The binder, an antibody Fv, covered a largely helical face of a gene transfer agent family protein from Paracoccaceae. There, two hydrophobic patches flanked a pair of glutamates and a short loop.

Target sequence: MVNAYRGEVAIDVNGETQVMRLTLGALASLEARLESGSLVALVSRFEEGSFRAADLAVLISAGLGMEEDEVLRAEFGGGPMAAARAAAQLLKVTFALPEAEESQ

Starting design: VH: QVQLVQSGAEVKKPGSSVKVSCKASGYTFTDFAMHWVRQAPGQGLEWIGWIQPEFGYTEYNEKFKGKATITADESTNTAYMELSSLRSEDTAVYYCARLLYETGEDYWGQGTLVTVSS VL: DIQMTQSPSTLSASVGDRVTITCRSSQSLKVGFLPAKLEWYQQKPGKAPKLLIYKVSNLASGVPARFSGSGSGTEFTLTISSLQPDDFATYYCFQLRFIPYTFGQGTKVEVK

Predicted complex (target, then binder):
């Protein structure tokens, strides 16, 4: 069972439930993979819905410790929309991003 | 050249529904989110939600959940917003927009006036 | 929801005046290392909004240098250094950090 407090998000990959987490090592690798300021830009693209398949592959690769090419070839339970939802959730739980609040 | 062309003005009765279209050209439709924003007469702007067409992934302002349904048709490069159970307070100009914060780009449709009156 | 409050609501000015519009958010738009996400829009009657400023202080393409933005956290300012006839319009701030994204109520800049 996943624990969002620990930054964990479930994702179904190739018929198996896997757990994504952006560990300190994964974050370091992601920042090295991205150019200066690129992590902020990546988060921003997910927040505004302007992310693309390459963004999903980079983020899921970092979250699972899979190669990006392997991610691009994988079959995700629930299809690309489910993968996108899981990737977006991974960012939310990792950075403790606030969710929309109920009307006050 | 990026262009967003919206469907024409609508006059509707309370309780009915309306579907506003936004046809995109001049870019790869599936690469970018499409936003919907409304402006009631004499009032300010209000964000409704967006859709990422490649994935069918949407985010909504909670205020408009159950009122607005945002969809996209990749084969026609067209985004749609349907408003259900129309009330007079739904009278507004509705805009579609392709907004890109990281590069400071904005492209807006011309707006669609939806008037709800009995 | 994040409330964005602009001041003033209406501003009377003459060509050549320095105009300053303030926008305050009900909570900080900075989250950890993530910077504030804030834009300024101009809108004229019967027209769609037009982006002026993004990332708090960056001029959008084609926007004259007399426009500038500044701010951080909860308070943001749009400045027009020398008002031109084309600048009489309504101005909106827009935050994109928290869903739902919210506009300020608007500031109408009108001829004195």
């Amino acid at each position: 069972m996943v624990n969002a407090y620990r930054g964990e998000v479930a994702i179904d990959v190739n018929g198996e439930t896997q757990v994504m987490r952006l560990t300190l090592g994964a974050l370091a690798s992601l920042e090295a993979r991205l150019e200066s300021g690129s992590l902020v830009a990546l988060v921003s693209r997910f927040e505004e819905g302007s992310f693309r398949a390459a963004d999903l592959a980079v983020l899921i690769s970092a979250g699972l410790g899979m190669e990006e090419d392997e991610v691009l070839r994988a079959e995700f339970g629930g299809g690309p929309m489910a993968a996108a939802r899981a990737a977006a959730q991974l960012l939310k739980v990792t950075f403790a991003l606030p969710e929309a609040e109920e009307s006050q | 050249q990026v262009q967003l062309v919206q469907s024409g003005a609508e006059v509707k009765k309370p309780g009915s529904s309306v579907k506003v279209s936004c046809k995109a050209s001049g870019y790869t439709f599936t690469d970018f989110a499409m936003h919907w924003v409304r402006q009631a007469p004499g009032q300010g702007l209000e964000w409704i939600g967006w859709i990422q067409p490649e994935f069918g992934y949407t985010e909504y302002n909670e205020k408009f959940k159950g009122k607005a349904t945002i969809t996209a048709d990749e084969s026609t490069n067209t985004a749609y917003m349907e408003l259900s159970s129309l009330r007079s307070e739904d009278t507004a100009v509705y805009y579609c927009a392709r907004l890109l914060y990281e590069t400071g780009e904005d492209y807006w449709g011309q707006g669609t006036l939806v008037t709800v009156s009995s | 929801d994040i409330q964005m409050t602009q001041s003033p609501s209406t501003l009377s000015a003459s060509v050549g005046d320095r105009v300053t519009i303030t926008c305050r958010s009900s909570q900080s738009l900075k989250v950890g290392f993530l910077p504030a996400k804030l834009e300024w829009y101009q809108q004229k009657p019967g027209k769609a909004p037009k982006l002026l400023i993004y990332k708090v202080s960056n001029l959008a393409s084609g926007v004259p240098a007399r426009f500038s933005g500044s701010g951080s956290g909860t308070e943001f300012t749009l400045t027009i250094s020398s008002l031109q006839p084309d600048d009489f319009a309504t101005y909106y701030c827009f935050q994109l950090r928290f869903i739902p994204y919210t506009f300020g109520q608007g500031t109408k800049v009108e001829v004195k």

All structures and binding outcomes here came from computation, and none was measured. Binder residues are marked HC (heavy chain) or LC (light chain) and numbered sequentially along each chain; unmarked residues are the target's.

In the first round, HC D31S with HC T103A was predicted to be binding-neutral. HC Asp31, in CDR-H1, had formed a salt bridge with Arg52. Serine kept the packing and substituted a hydrogen bond, so the charge appeared dispensable. HC position 103 made no steady contact either way.

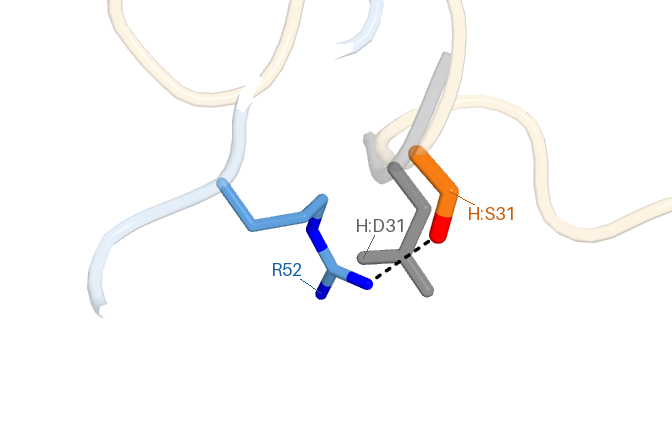
HC D31S is shown beside Arg52, with the old side chain gray, the new one orange and the target blue. Each close-up shows one of several predicted models, with close polar atoms joined by dashes; the text counts only contacts that most of the models share.

Carrying HC H35A, HC F55D and LC R97K, the binder was expected to attach far less firmly. HC His35 had grazed Glu48, LC Arg97 had paired with Glu47, and HC Phe55 had nestled among Phe51, Arg52, Ala53, Leu56 and Pro80. Aspartate would suit that mostly hydrophobic pocket poorly, but no reliable pose emerged and no edit could be singled out.

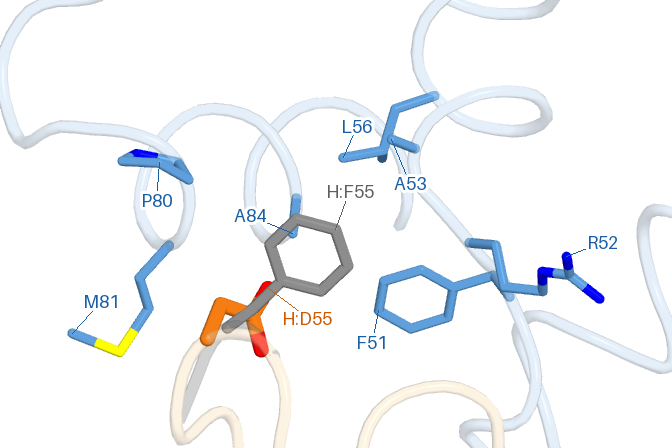
HC F55D is overlaid on the earlier pose near Phe51, Leu56 and Pro80.

The binder bearing LC F98M engaged the target, as modelled, about as tightly as the running best. Methionine took over the ring's contact with Pro98, suggesting that this CDR-L3 position needed no aromatic. A salt bridge between HC Glu59 and Lys92 disappeared without evident cost.

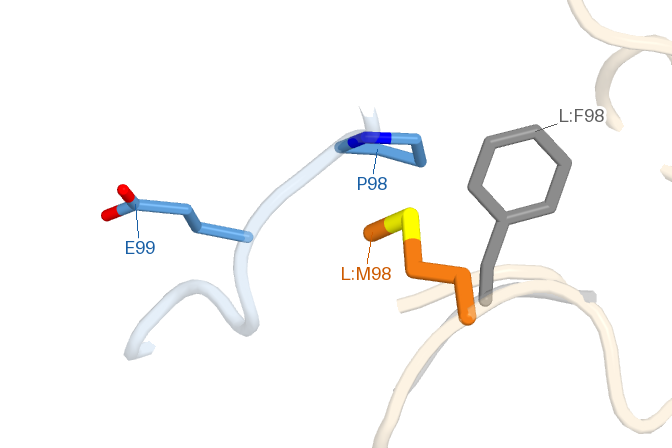
LC F98M is shown beside Pro98 and Glu99.

Next came HC E102G, HC G104K and LC Y101L, predicted to be looser than the running best. Glycine gave up HC Glu102's packing on Ala41 and Ser44 and its hydrogen bond to Ser44. Leucine lost LC Tyr101's bond to the Glu47 backbone, and HC Lys104 found no steady partner. The lost contacts may have outweighed a new salt bridge from LC Lys37 to Glu48.

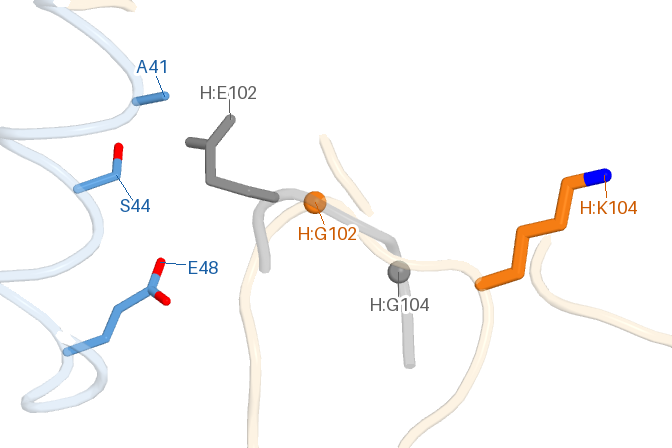
HC E102G and HC G104K are shown with Ala41, Ser44 and Glu48.

Together, HC D31R, HC E102Y and LC R97Q severely hindered predicted binding. They removed the salt bridges to Arg52 and Glu47 and changed the residue against Ser44. Arginine facing Arg52 might also have been repelled, but without a dependable pose the causes remained unresolved.

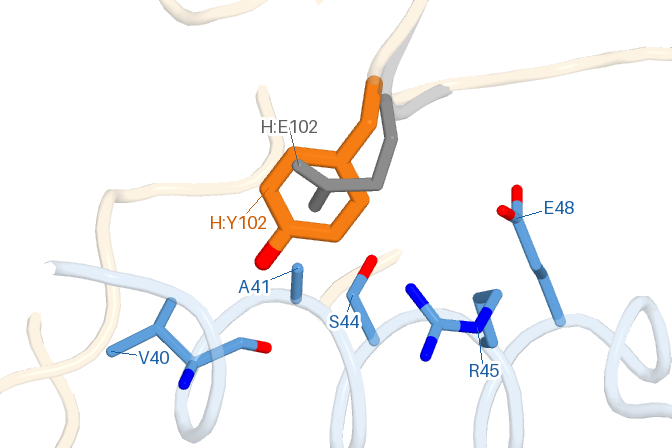
HC E102Y is superimposed on the earlier pose near Val40, Ala41 and Ser44.

With LC R97N alone, the binder was computed to attach less firmly. The short, neutral asparagine made no steady contact where arginine had bridged to Glu47. Although a few other contacts shifted, this isolated edit suggested that the CDR-L3 salt bridge mattered.

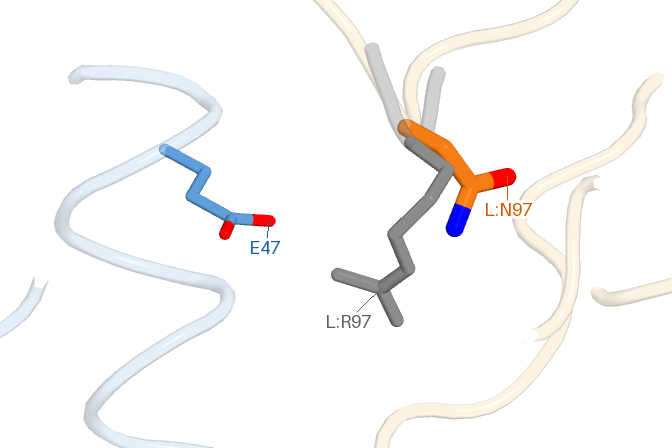
LC R97N is shown with Glu47.

The design bearing HC L100V and LC L34F was predicted to engage about as tightly as the running best. HC position 100 only brushed the target with either side chain. In CDR-L1, phenylalanine kept leucine's contacts with Val40 and Val43 and reached Phe95 and Leu97, so the patch seemed to accept extra bulk without rewarding it.

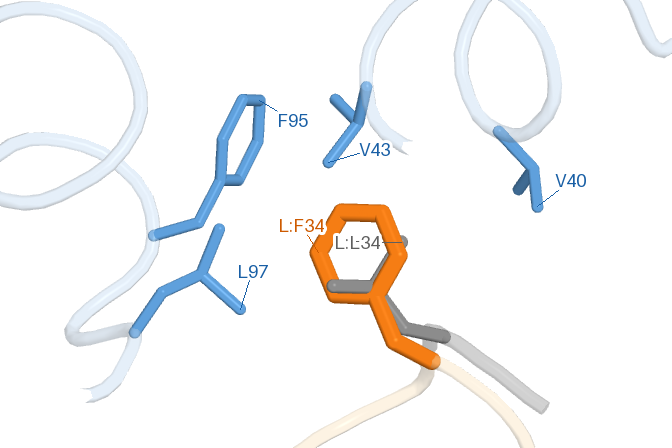
LC L34F is shown among Val40, Val43, Phe95 and Leu97.

LC L34G with LC R97Q was flagged in prediction as looser than the running best. Glycine left Val43 and scarcely reached Val40, while glutamine lost the Glu47 pairing. HC Trp50 also lost its bond to the Glu47 backbone as contacts rearranged. Since replacing LC Arg97 had already hurt on its own, glycine's share was unclear.

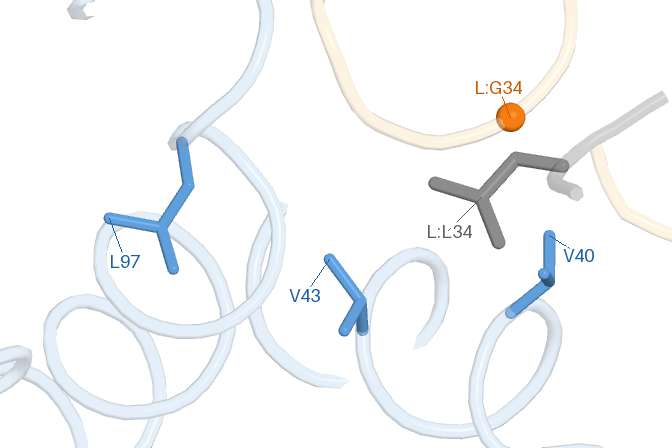
LC L34G is shown with Val40, Val43 and Leu97.

For this binder, LC F33L with LC F98E was binding-neutral in the model. The rings had lain against Leu39, Val40 and Phe95, and against Pro98, respectively; neither replacement held a steady contact. The pose shifted, and new backbone hydrogen bonds from HC Asp31 to Phe51 and HC Ala33 to Ser50 may have compensated.

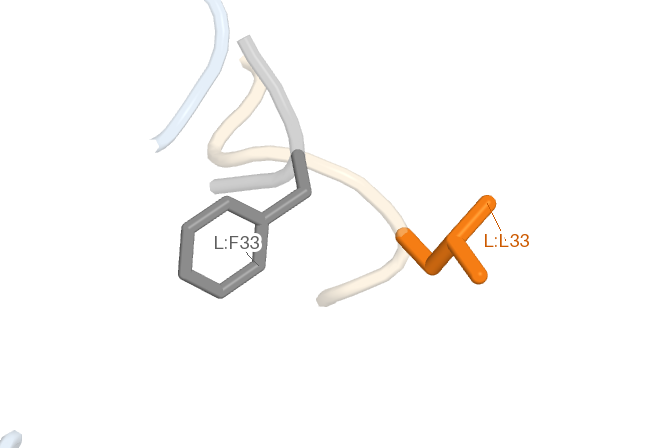
LC F33L is shown with the old binder laid onto the new pose and no target residue close enough to draw.

Carrying HC F32T, the binder was expected to attach with about equal firmness. Phenylalanine had only skimmed Gly49, and threonine rested against Ser50 instead, apparently a minor exchange. The starting design remained the running best.

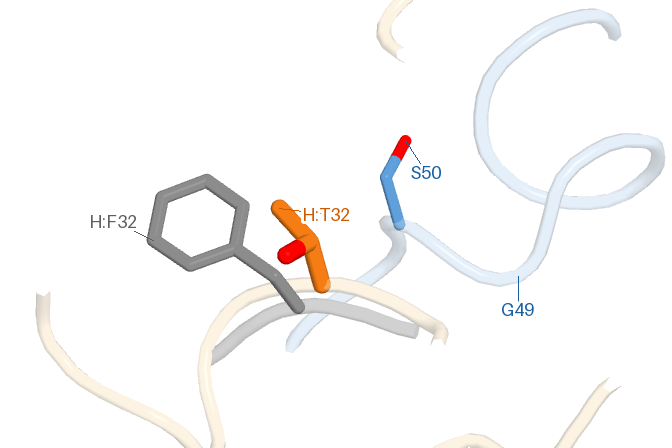
HC F32T is shown beside Gly49 and Ser50.

The binder bearing HC D31Q, HC W50I and LC R97E had a far weaker predicted grip than the running best. Both edited charges had formed salt bridges, and HC Trp50 had bonded to the Glu47 backbone while covering Glu48 and Gly49. Isoleucine could not donate that bond, and glutamate would probably repel Glu47, though no trustworthy pose was available to confirm either reading.

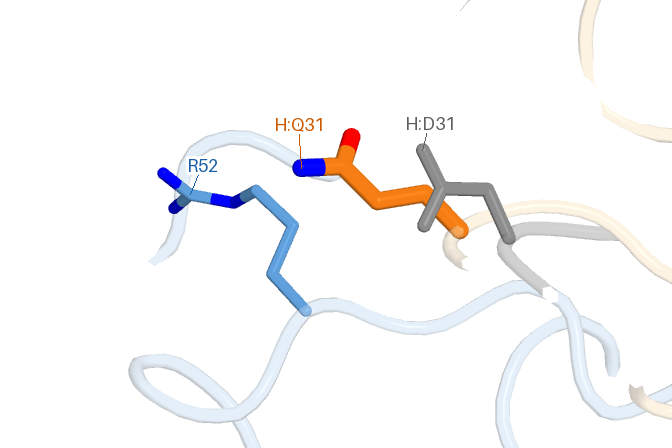
HC D31Q is shown with Arg52.

HC Y57M followed, predicted to be tighter than the running best. Tyrosine in CDR-H2 had lain against Phe51 and Arg85; methionine kept both and added Ala84. Its flexible, nonpolar chain plausibly fitted the helix surface better, even though HC Glu59 lost its bridge to Lys92. This design became the running best.

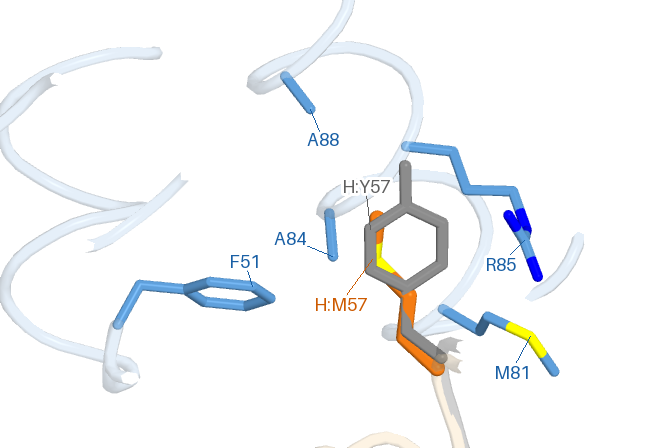
HC Y57M is shown with Phe51, Ala84 and Arg85.

For the updated binder, HC Q52N with HC E102Y helped predicted binding. The shorter asparagine kept glutamine's bond to the Phe51 backbone and added one to Gly49. Tyrosine stayed against Ala41 and Ser44, giving up a hydrogen bond but removing a negative charge near an acidic stretch. HC Ala33 also bonded to Ser50, and LC Lys37 paired with Glu48. Both edits were carried forward, their contributions unseparated.

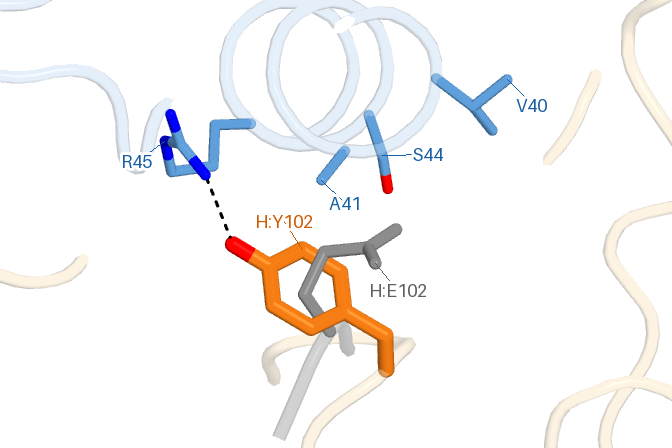
HC E102Y is shown with Val40, Ala41, Ser44 and Arg45.

Carrying HC M34I, LC F98G and LC Y101F as well, the binder was modelled to attach more firmly. HC position 34 had no steady contact before or after. Glycine surrendered most of the packing on Pro98 and Ala100, while neighboring LC Arg97 settled against Pro98. LC Phe101 traded tyrosine's bond to the Glu47 backbone for packing on Glu48, hinting that the ring mattered more than the hydroxyl. All three edits entered the running best.

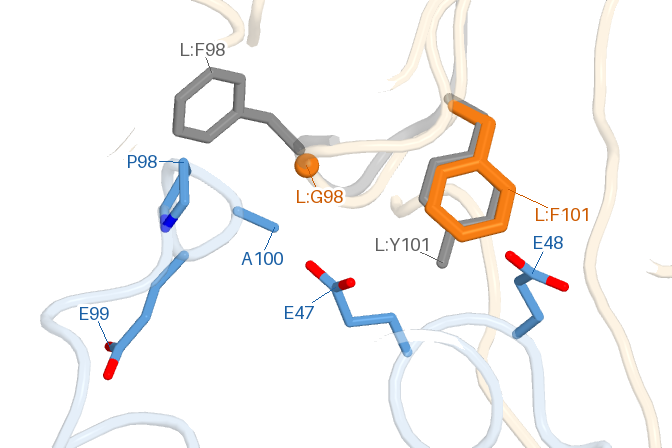
LC Y101F and LC F98G are shown with Glu47, Glu48, Pro98 and Ala100.

The binder bearing HC D31Y was predicted to engage about as tightly as the running best. Tyrosine lost the salt bridge but still leaned on Arg52, again suggesting that contact sufficed without charge. Aspartate was retained.

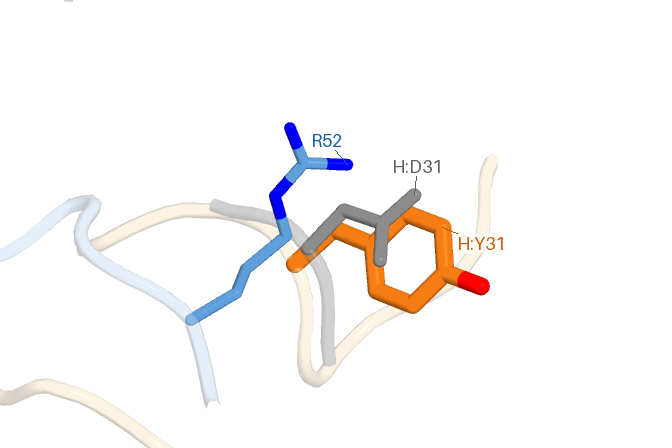
HC D31Y is shown beside Arg52.

HC A33R with LC L34V came out far looser than the running best in prediction. HC Ala33 had sat against Gly49 with its backbone bonded to Ser50, probably leaving little room for arginine. Valine shortened the side chain covering Val40, Val43 and Phe95. With no credible pose, crowding remained an inference.

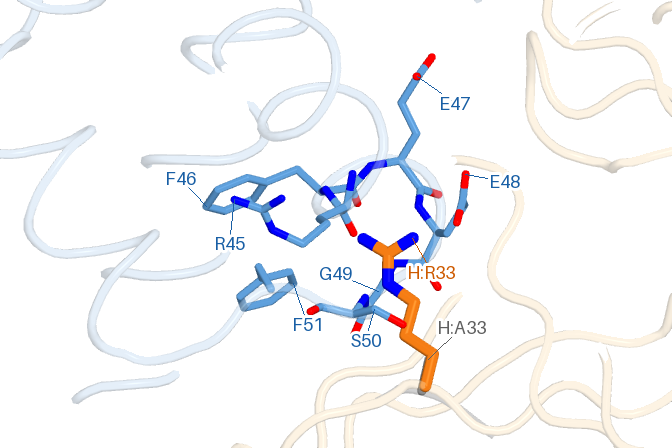
HC A33R is laid onto the earlier pose beside Glu48, Gly49 and Ser50.

The overall best design combined HC M34I, Q52N, Y57M and E102Y with LC F98G and Y101F. It was predicted to bind far better than the start, through a confidently modelled interface.

Final design: VH: QVQLVQSGAEVKKPGSSVKVSCKASGYTFTDFAIHWVRQAPGQGLEWIGWINPEFGMTEYNEKFKGKATITADESTNTAYMELSSLRSEDTAVYYCARLLYYTGEDYWGQGTLVTVSS VL: DIQMTQSPSTLSASVGDRVTITCRSSQSLKVGFLPAKLEWYQQKPGKAPKLLIYKVSNLASGVPARFSGSGSGTEFTLTISSLQPDDFATYYCFQLRGIPFTFGQGTKVEVK

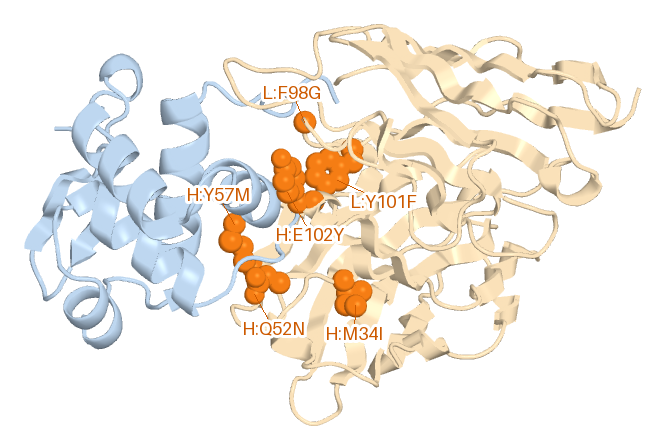
The final complex is shown with the target pale blue, the binder pale orange and the changed side chains as orange spheres.

Overall, the predictions favored positive charge at Glu47 and Glu48, supplied by LC Arg97 and LC Lys37, and hydrogen bonds to the backbone from Glu47 to Phe51, supplied by HC Trp50 and HC Asn52. They favored nonpolar cover around Phe51, Leu56 and Ala84, with the clearest single gain from HC Met57 alongside the retained HC Phe55. The best design also kept a small HC Ala33, rings at HC 102 and LC 101, and leucine at LC 34, where phenylalanine was tolerated. HC 31 and LC 98 were permissive.

The clearest thing to avoid was losing LC Arg97, since every variant replacing it was predicted to bind worse. Charge at HC 55, bulk at HC 33, loss of HC Trp50 and smaller residues at LC 34 also looked risky, though each was tested only alongside other edits.